Antibody Fv design against a Pseudomonas Sel1 repeat family protein

The target is a Sel1 repeat family protein from Pseudomonas, or possibly one domain of it: MRVAEWLLDSPRLSDSHNAKHLAGRLLKQPAREGVVAAQSRLGQLMCRECGNARDRRIGQDLLRSAARAGDRRAQQELGLIDD

The starting Fv is: VH: QVQLVQSGAEVKKPGSSVKVSCKASGGFSDDDLISWVRQAPGQGLEWMGWIFPHYNIINYAQKFQGRVIITADESSNTAYMELNSLKSEDTAVYYCAKIEFYYDYYSGGGPVAFFGIWGQGTMVTVSS VL: DIVLTQTPLSLPVSLGDQASISCRSSQSLVNSYGNNFLHWYLQKPGQSPKLLIYKASNRASGVPDRFSGSGSGTDFTLKISRVEAEDLGVYFCSQTYNPFALTFGAGTKLELK

Modelled complex:
Amino acid sequence: MRVAEWLLDSPRLSDSHNAKHLAGRLLKQPAREGVVAAQSRLGQLMCRECGNARDRRIGQDLLRSAARAGDRRAQQELGLIDD
Amino acid sequence: QVQLVQSGAEVKKPGSSVKVSCKASGGFSDDDLISWVRQAPGQGLEWMGWIFPHYNIINYAQKFQGRVIITADESSNTAYMELNSLKSEDTAVYYCAKIEFYYDYYSGGGPVAFFGIWGQGTMVTVSS
Amino acid sequence: DIVLTQTPLSLPVSLGDQASISCRSSQSLVNSYGNNFLHWYLQKPGQSPKLLIYKASNRASGVPDRFSGSGSGTDFTLKISRVEAEDLGVYFCSQTYNPFALTFGAGTKLELK
């Protein structure tokens, strides 16, 4: 979780495909285990970086799960709250 | 608290390779990230790369890309750094260090990484 | 890569003196949450580096309160209010702002006059 966030929050990596891919690998297991922040970050990453409808759907399902658990990032990403 | 214990000093000839080990006495946790840093005599510190052993994710410093191989064996709780095509300029103390994270869930800031625990260092001397 | 410039490179002192060491970064090290990815280490003669200060101003566990860090963004300072013999060695700043290019300052040797 912490390593993935370090990779994603780096200003030099906003366009880095490798950093996003590595972060995605690191977030899968915590998201599967129900870590809300991991579901939120992985869902956001999949929705924004997807090349196909399947990945977008999986990402949206992760975001919906995190949003139901109260995660504000996921709620904002799904358009459920304004900031 | 994890302690990092490194292999002993080595004397190598130019053109050869060296492989330094770093054993985590308490084992690797699922979040442990091991970095390698070197220091030539009387010089500063130079980052070589890190490995995340649990996922076998490896990143090398650009200067060492193609010459350094970083690996880990979770079953033996040991990380390794191998440096190939040694030159006299590679004479240095080689350290392993655990990257640790400060994370404040209440402030909303992301994690901040730093080098926490360091191994004792391994002197590698490259001479003809 | 992010370049960290330390000044001075050598700092001769007498015991009991105040010491001040500067680290200047070629790029800002503060994120949008106000966290600085700048850390300070002490390497005593014959030893491994040891963490003194993380996040610019936070003392690591067991570090005496005579050590203080300050600064944000590009300009950082480490201060020692009263130098003791155990404080002699080389001080390094370090940044972890870029996960793929971690860098160190060249070091400042704190030594007796």
């Amino acid at each position: 979780m912490r390593v993935a966030e370090w990779l994603l929050d780096s200003p030099r990596l906003s366009d880095s495909h490798n950093a996003k891919h590595l972060a995605g690998r690191l977030l899968k297991q915590p998201a599967r285990e129900g870590v809300v922040a991991a579901q939120s970050r992985l869902g956001q990453l999949m929705c924004r970086e997807c090349g196909n409808a399947r990945d977008r759907r999986i990402g949206q399902d992760l975001l919906r799960s995190a949003a139901r658990a109260g995660d504000r990032r996921a709620q904002q990403e799904l358009g459920l709250i304004d900031d | 608290q994890v302690q990092l214990v490194q292999s002993g000093a080595e004397v190598k000839k130019p053109g050869s390779s060296v492989k330094v080990s770093c054993k985590a006495s308490g084992g690797f946790s699922d979040d442990d990230l091991i970095s390698w840093v070197r220091q030539a005599p009387g010089q500063g510190l130079e980052w070589m790369g890190w490995i995340f052993p649990h996922y076998n994710i490896i990143n090398y410093a650009q200067k060492f890309q193609g010459r350094v191989i970083i690996t880990a064996d979770e079953s033996s709780n040991t990380a390794y750094m191998e440096l190939n095509s040694l030159k006299s300029e590679d004479t240095a103390v080689y350290y392993c260090a655990k990257i640790e994270f400060y994370y404040d869930y209440y402030s909303g800031g992301g994690p901040v990484a730093f080098f926490g625990i360091w191994g004792q260092g391994t002197m590698v001397t490259v001479s003809s | 890569d992010i370049v960290l410039t330390q000044t001075p490179l050598s700092l001769p002192v007498s015991l009991g003196d105040q010491a001040s060491i500067s680290c200047r970064s070629s790029q800002s090290l503060v994120n949008s949450y106000g966290n600085n990815f700048l850390h300070w280490y002490l390497q005593k003669p014959g030893q491994s580096p040891k963490l003194l200060i993380y996040k610019a101003s936070n003392r690591a566990s067991g570090v005496p309160d005579r050590f203080s860090g300050s600064g944000s963004g590009t300009d950082f300072t480490l201060k020692i209010s009263r130098v003791e013999a155990e404080d002699l060695g080389v001080y390094f700043c370090s940044q972890t702002y870029n996960p793929f290019a971690l860098t160190f300052g060249a070091g400042t040797k704190l030594e007796l006059k």

The site lies mainly near the target's N-terminus. Helices supply the hydrophobic V3, W6, L7, A19, L22, L26 and A37, along with the charged or polar R2, E5, D9, D15, N18 and R25. M1, S10, P11 and R12 lie in loops. Binder residues always carry VH or VL, all others are the target's, and numbering is sequential along each chain. Every structure and binding outcome here comes from computation, with nothing measured. Each mutant is built on the best design so far and compared with it.

VL P99→V, in CDR-L3, ranks worse than the starting design. The model cannot place either Fv on the target with confidence, so no contacts explain the difference. The proline stays.

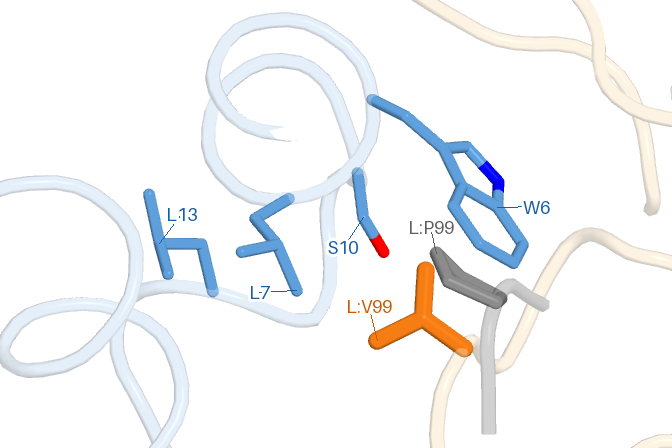
VL P99→V beside target W6, L7, S10 and L13, with the old side chain in gray, the new one in orange and target residues in blue. Here and below, any dashes link polar atoms that lie close in one sampled model; the text counts only contacts that most of the models share.

VL Y97→L, also in CDR-L3, ranks better. The Fv now has a defined position, where the leucine rests against target P11 and makes a backbone hydrogen bond to S10. A smaller aliphatic side chain may let CDR-L3 approach this target loop more easily than the tyrosine ring does. The mutation is carried forward.

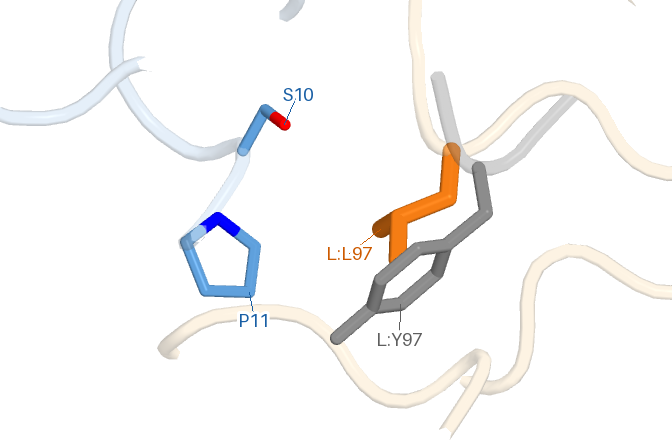
VL Y97→L with target S10 and P11.

VH Y103→W, in CDR-H3, ranks lower. The tyrosine only grazes target E5, whereas the tryptophan lies against R2. Elsewhere VH W50 reaches L7 and VL N31 hydrogen-bonds to D9, but the hydrogen bonds from VL Q27 to R12 and from VL Y33 to R73 disappear. Those losses may outweigh the added packing.

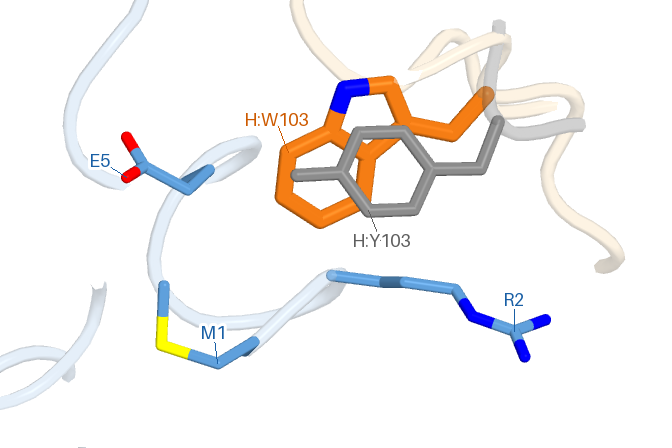
VH Y103→W with target M1, R2 and E5.

With VH F101→K, the Fv is far less likely to bind, by the model. This CDR-H3 phenylalanine covers target R2, V3 and W6, and with lysine there is no longer a reliable placement. The likely reason is that a flexible, positive side chain replaces a ring suited to valine and tryptophan, and brings a like charge close to R2.

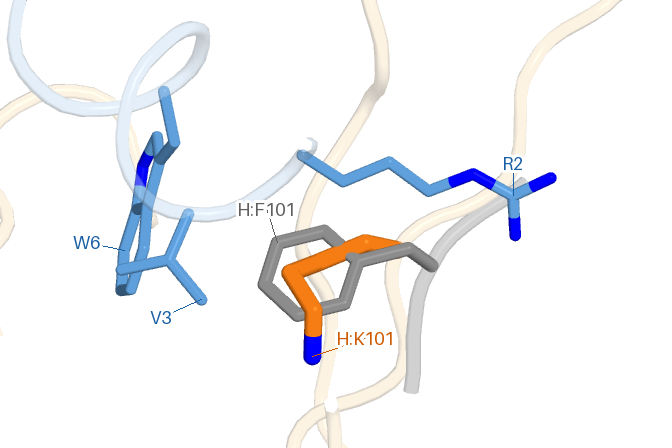
VH F101→K with target R2, V3 and W6.

The combination VH L33→V + VH Y55→E + VH F101→W + VL F37→W ranks worse. The shorter VH V33 in CDR-H1 nearly loses target V3, while VH E55 in CDR-H2 still meets L26 but sets a charge beside that hydrophobic residue. VH W101 keeps the phenylalanine's partners, VL W37 in CDR-L1 closes in on W6, and VH Y103 gains a hydrogen bond to R2. However, VH I57 leaves R25 and VL F100 leaves L22. Poorer cover of the hydrophobic surface could explain the drop, though no single mutation can be blamed.

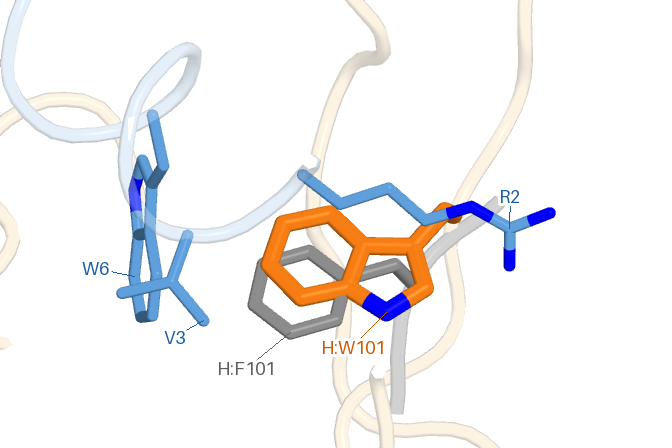
VH F101→W with target R2, V3 and W6.

VH D31→F, in CDR-H1, leaves the ranking about the same. The aspartate sits at the fringe of target M1 and R2, and the phenylalanine leans on R2. Aromatic rings can pack well against arginine, but this contact brings no evident benefit, and the aspartate is kept.

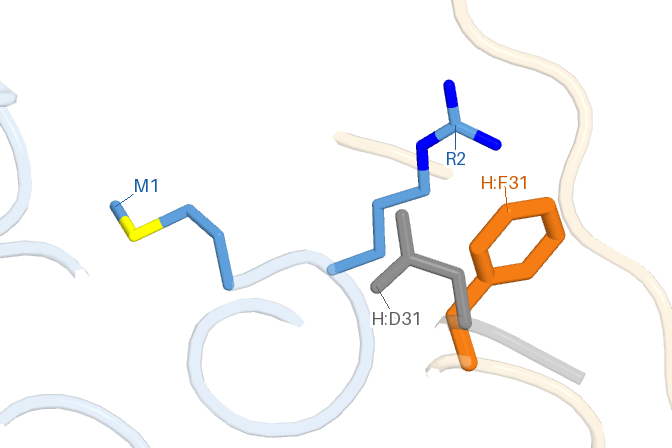
VH D31→F with target M1 and R2.

VL N98→Y, in CDR-L3, ranks about level with the best design so far. The asparagine only skims target S10 and L13, while the tyrosine lies across P11 and R12, and the neighboring VL P99 now meets S10. In exchange, VL Q27 gives up its hydrogen bond and packing with R12. The gains and losses may cancel, and the mutation is not adopted.

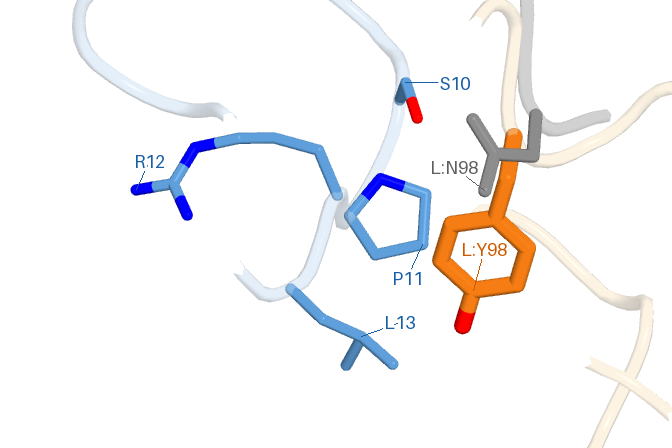
VL N98→Y with target S10, P11, R12 and L13.

VH N59→M + VH G110→N + VH A113→V + VL L97→P ranks far worse. The model no longer finds a convincing complex. Beforehand, VH N59 lies loosely by target N18 and L22, and VH G110 by E5 and D9, while VH A113 sits directly against W6 and VL L97 holds S10 and P11. Proline has no backbone NH and restricts loop shape, so it could disrupt the bond to S10, and valine could crowd W6. Neither effect is tested alone.

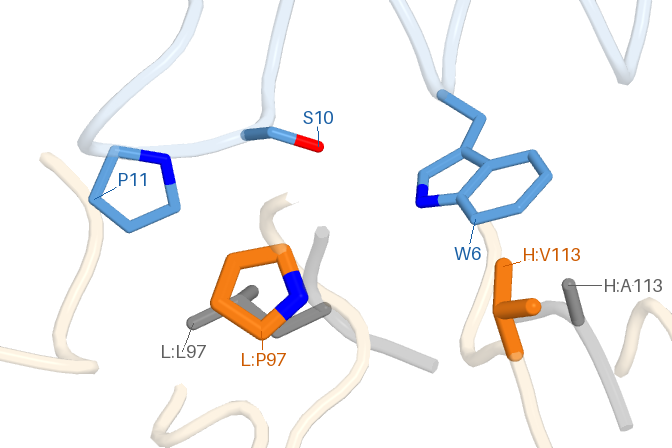
VL L97→P and VH A113→V with target W6, S10 and P11.

VL N98→H ranks higher. In place of the asparagine's faint contacts with target S10 and L13, the histidine packs against R12, and VL P99 again picks up S10. Unlike tyrosine at this position, it leaves the hydrogen bond between VL Q27 and R12 intact, which suggests that the smaller ring reaches the arginine without displacing another partner. This mutant becomes the best design so far.

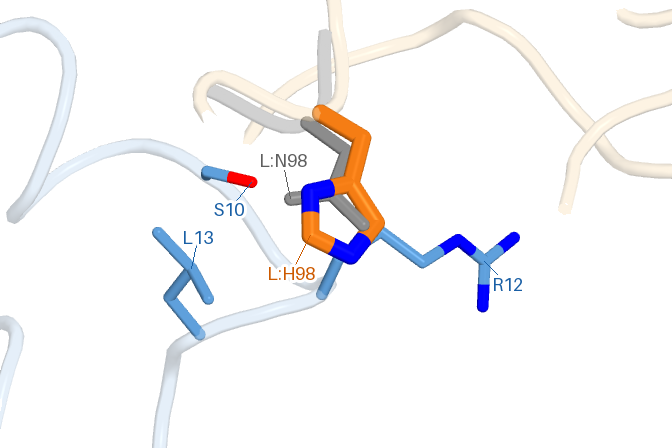
VL N98→H with target S10, R12 and L13.

The ranking hardly moves with VL L97→R. Arginine keeps the contact with target P11 and trades the backbone bond to S10 for a salt bridge with D9 and a hydrogen bond to the D9 backbone. VL N31 also bonds to D9, VL D1 pairs with R12, and VH W50 meets L7. Against that, VL S32 and VL Y33 lose contacts with D9, and VL Q27 loses its bond to R12. The charged target residues seem mostly to swap partners, and the leucine is retained.

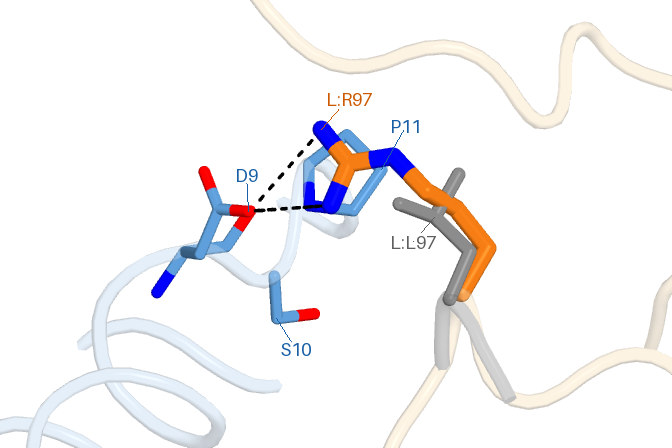
VL L97→R with target D9, S10 and P11.

VH D31→E + VH G110→L + VL N31→D + VL F100→Y makes binding far less likely, by the model. The mutant has no dependable position on the target. Of the original residues, only VL F100 in CDR-L3 is firmly engaged, against target L7 and L13, where an added hydroxyl may be hard to bury. VL D31 would put an acid near D9, and VH L110 would add bulk near E5 and D9, while VH D31 has only a marginal contact with M1 to lose. These possible causes cannot be separated.

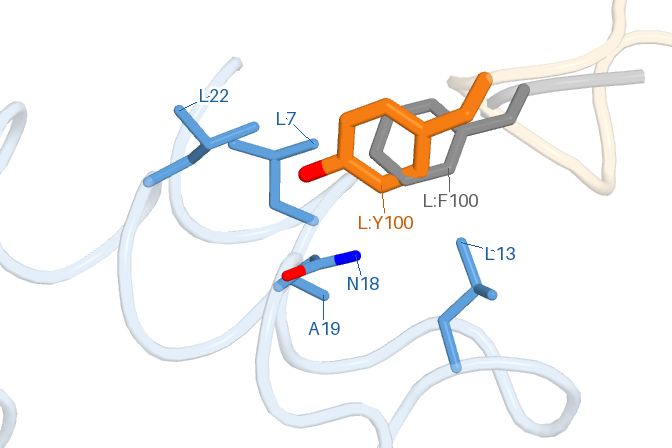
VL F100→Y with target L7, L13, N18, A19 and L22.

VH I99→L + VH P111→V + VL H98→N + VL F100→L ranks far lower. In CDR-H3, VH L99 still meets target W6 and VH V111 still meets R2 and E5. The restored VL N98 stays against R12, but VL L100 keeps only L13 and loses L7. VH I57 also comes away from L22, and VL S32 loses its bond to the D9 backbone. Thinner hydrophobic packing and the reversal of a helpful mutation may both contribute, although the contacts change little for so large a fall.

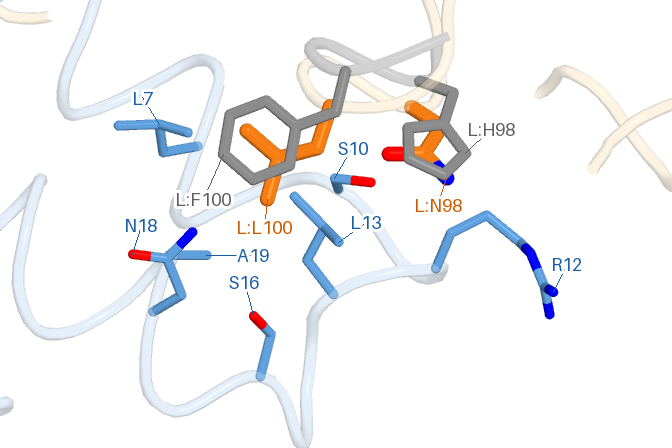
VL F100→L and VL H98→N with target L7, S10, R12, L13, S16, N18 and A19.

VH Y103→W, now on the design carrying VL H98, ranks worse again. Here the tyrosine has no consistent partner, and the tryptophan spreads over target M1, R2 and E5. As before, the hydrogen bond from VL Y33 to R73 is lost, so the extra local contact may come at a cost elsewhere.

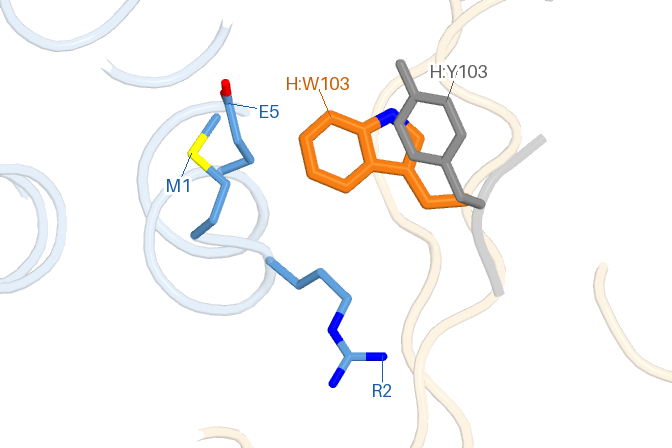
VH Y103→W with target M1, R2 and E5.

VH L33→M + VH F52→L + VH Y103→W + VL L97→R ranks better, and all four mutations are carried forward. VH M33 keeps target V3 and W6, and VH L52 in CDR-H2 keeps V3 and L26. VH W103 adds packing against M1 and R2, while VL R97 again exchanges the S10 bond for a salt bridge and hydrogen bond with D9. VH D32 gains a salt bridge with R2, and VH P111 reaches W6 as VH W50 shifts from W6 to L7. The bonds from VL Q27 to R12 and from VL S32 to D9 are lost. Alone, the tryptophan ranks worse and the arginine is neutral, so the reshaped hydrophobic pair around V3 may help directly or may let the others fit. No mutant isolates either member of that pair.

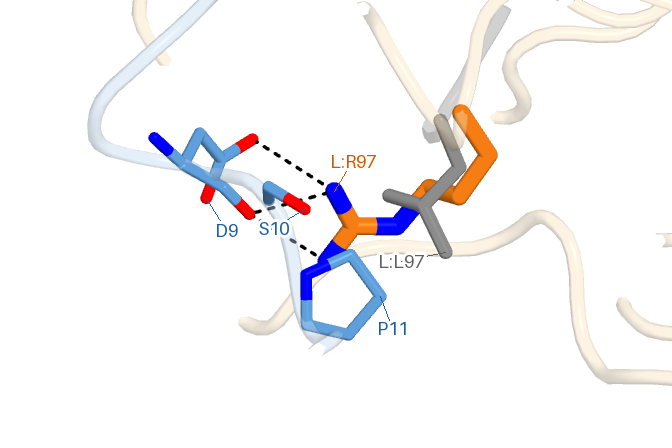
VL L97→R with target D9, S10 and P11.

The mutant VH D31→L + VH F101→W + VL F37→V + VL R97→T ranks far worse. In the best design so far, VH D31 and VH D32 both form salt bridges with target R2. Both bridges go, leaving VH L31 simply resting against the arginine. VL T97 is uncharged and only brushes D9, S10 and P11, while VL N31 loses its bond to D9 and VL H98 leaves R12. VL V37 loses the phenylalanine's slight contact with W6 and D9, whereas VH W101 retains R2, V3 and W6. Lost charge pairing at R2 and D9 is a plausible cause, though the mutations are not separated.

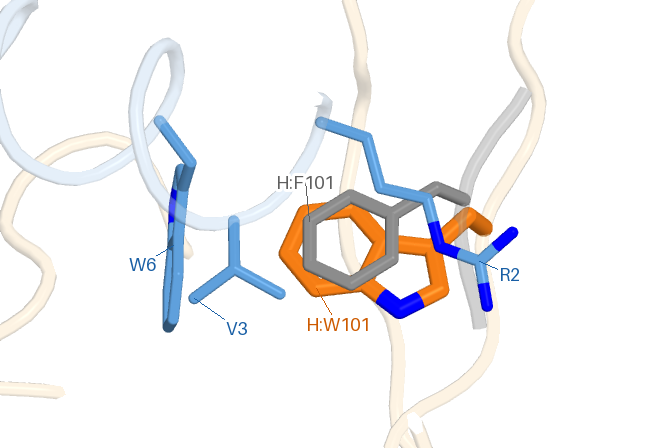
VH F101→W with target R2, V3 and W6.

VH P111→L lowers the ranking. Leucine touches the same target residues as proline, R2, E5 and W6, but R2 loses its salt bridge with VH D32 and its packing with VH W103. Proline's rigidity may hold CDR-H3 in a shape that supports those contacts, and it stays.

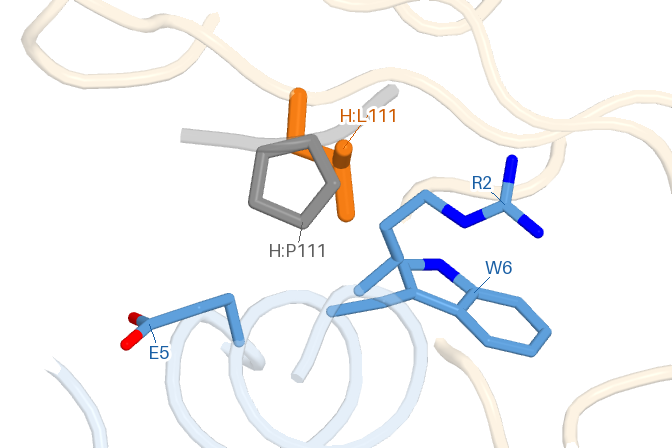
VH P111→L with target R2, E5 and W6.

The best design overall differs from the start by VH L33→M + VH F52→L + VH Y103→W + VL Y97→R + VL N98→H. It ranks far better than the starting Fv, and the model has moderate confidence in its interface.

Its sequence is: VH: QVQLVQSGAEVKKPGSSVKVSCKASGGFSDDDMISWVRQAPGQGLEWMGWILPHYNIINYAQKFQGRVIITADESSNTAYMELNSLKSEDTAVYYCAKIEFYWDYYSGGGPVAFFGIWGQGTMVTVSS VL: DIVLTQTPLSLPVSLGDQASISCRSSQSLVNSYGNNFLHWYLQKPGQSPKLLIYKASNRASGVPDRFSGSGSGTDFTLKISRVEAEDLGVYFCSQTRHPFALTFGAGTKLELK

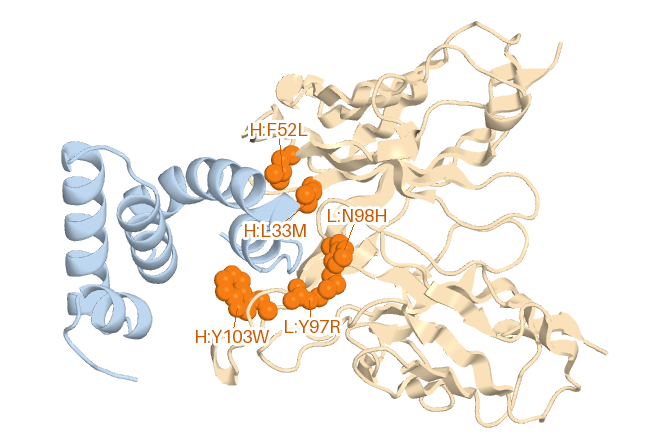
The whole final complex, with the target in pale blue, the binder in pale orange and side chains that differ from the start as orange spheres.

Against this target, the predictions favor hydrophobic cover of the helices, with complementary charges at the edges. Target V3 and W6 take an aromatic ring at VH F101 and an aliphatic side chain at VH M33, with VH P111, VH A113, VL P99 and VL L102 further surrounding W6. VL F100 spans L7, A19 and L22, and VH L52, VH Y55 and VH I57 cover L26. Around this core, the favored arrangement sets the acids VH D31 and VH D32 against R2, VL R97 and VL N31 against D9, and the compact ring of VL H98 against P11 and R12. Leucine serves about as well as arginine at VL position 97 when that is the only change, and both reach P11.

The predictions disfavor lysine in place of VH F101, valine in place of VL P99 and leucine in place of VH P111. With less certainty, since the evidence comes from combined mutations, they also disfavor replacing VL F100, putting proline at VL position 97, and removing the charged partners of R2 and D9. A larger ring at the rim does not improve the ranking merely by touching more of the target: VH W103 appears in a better design only together with other mutations.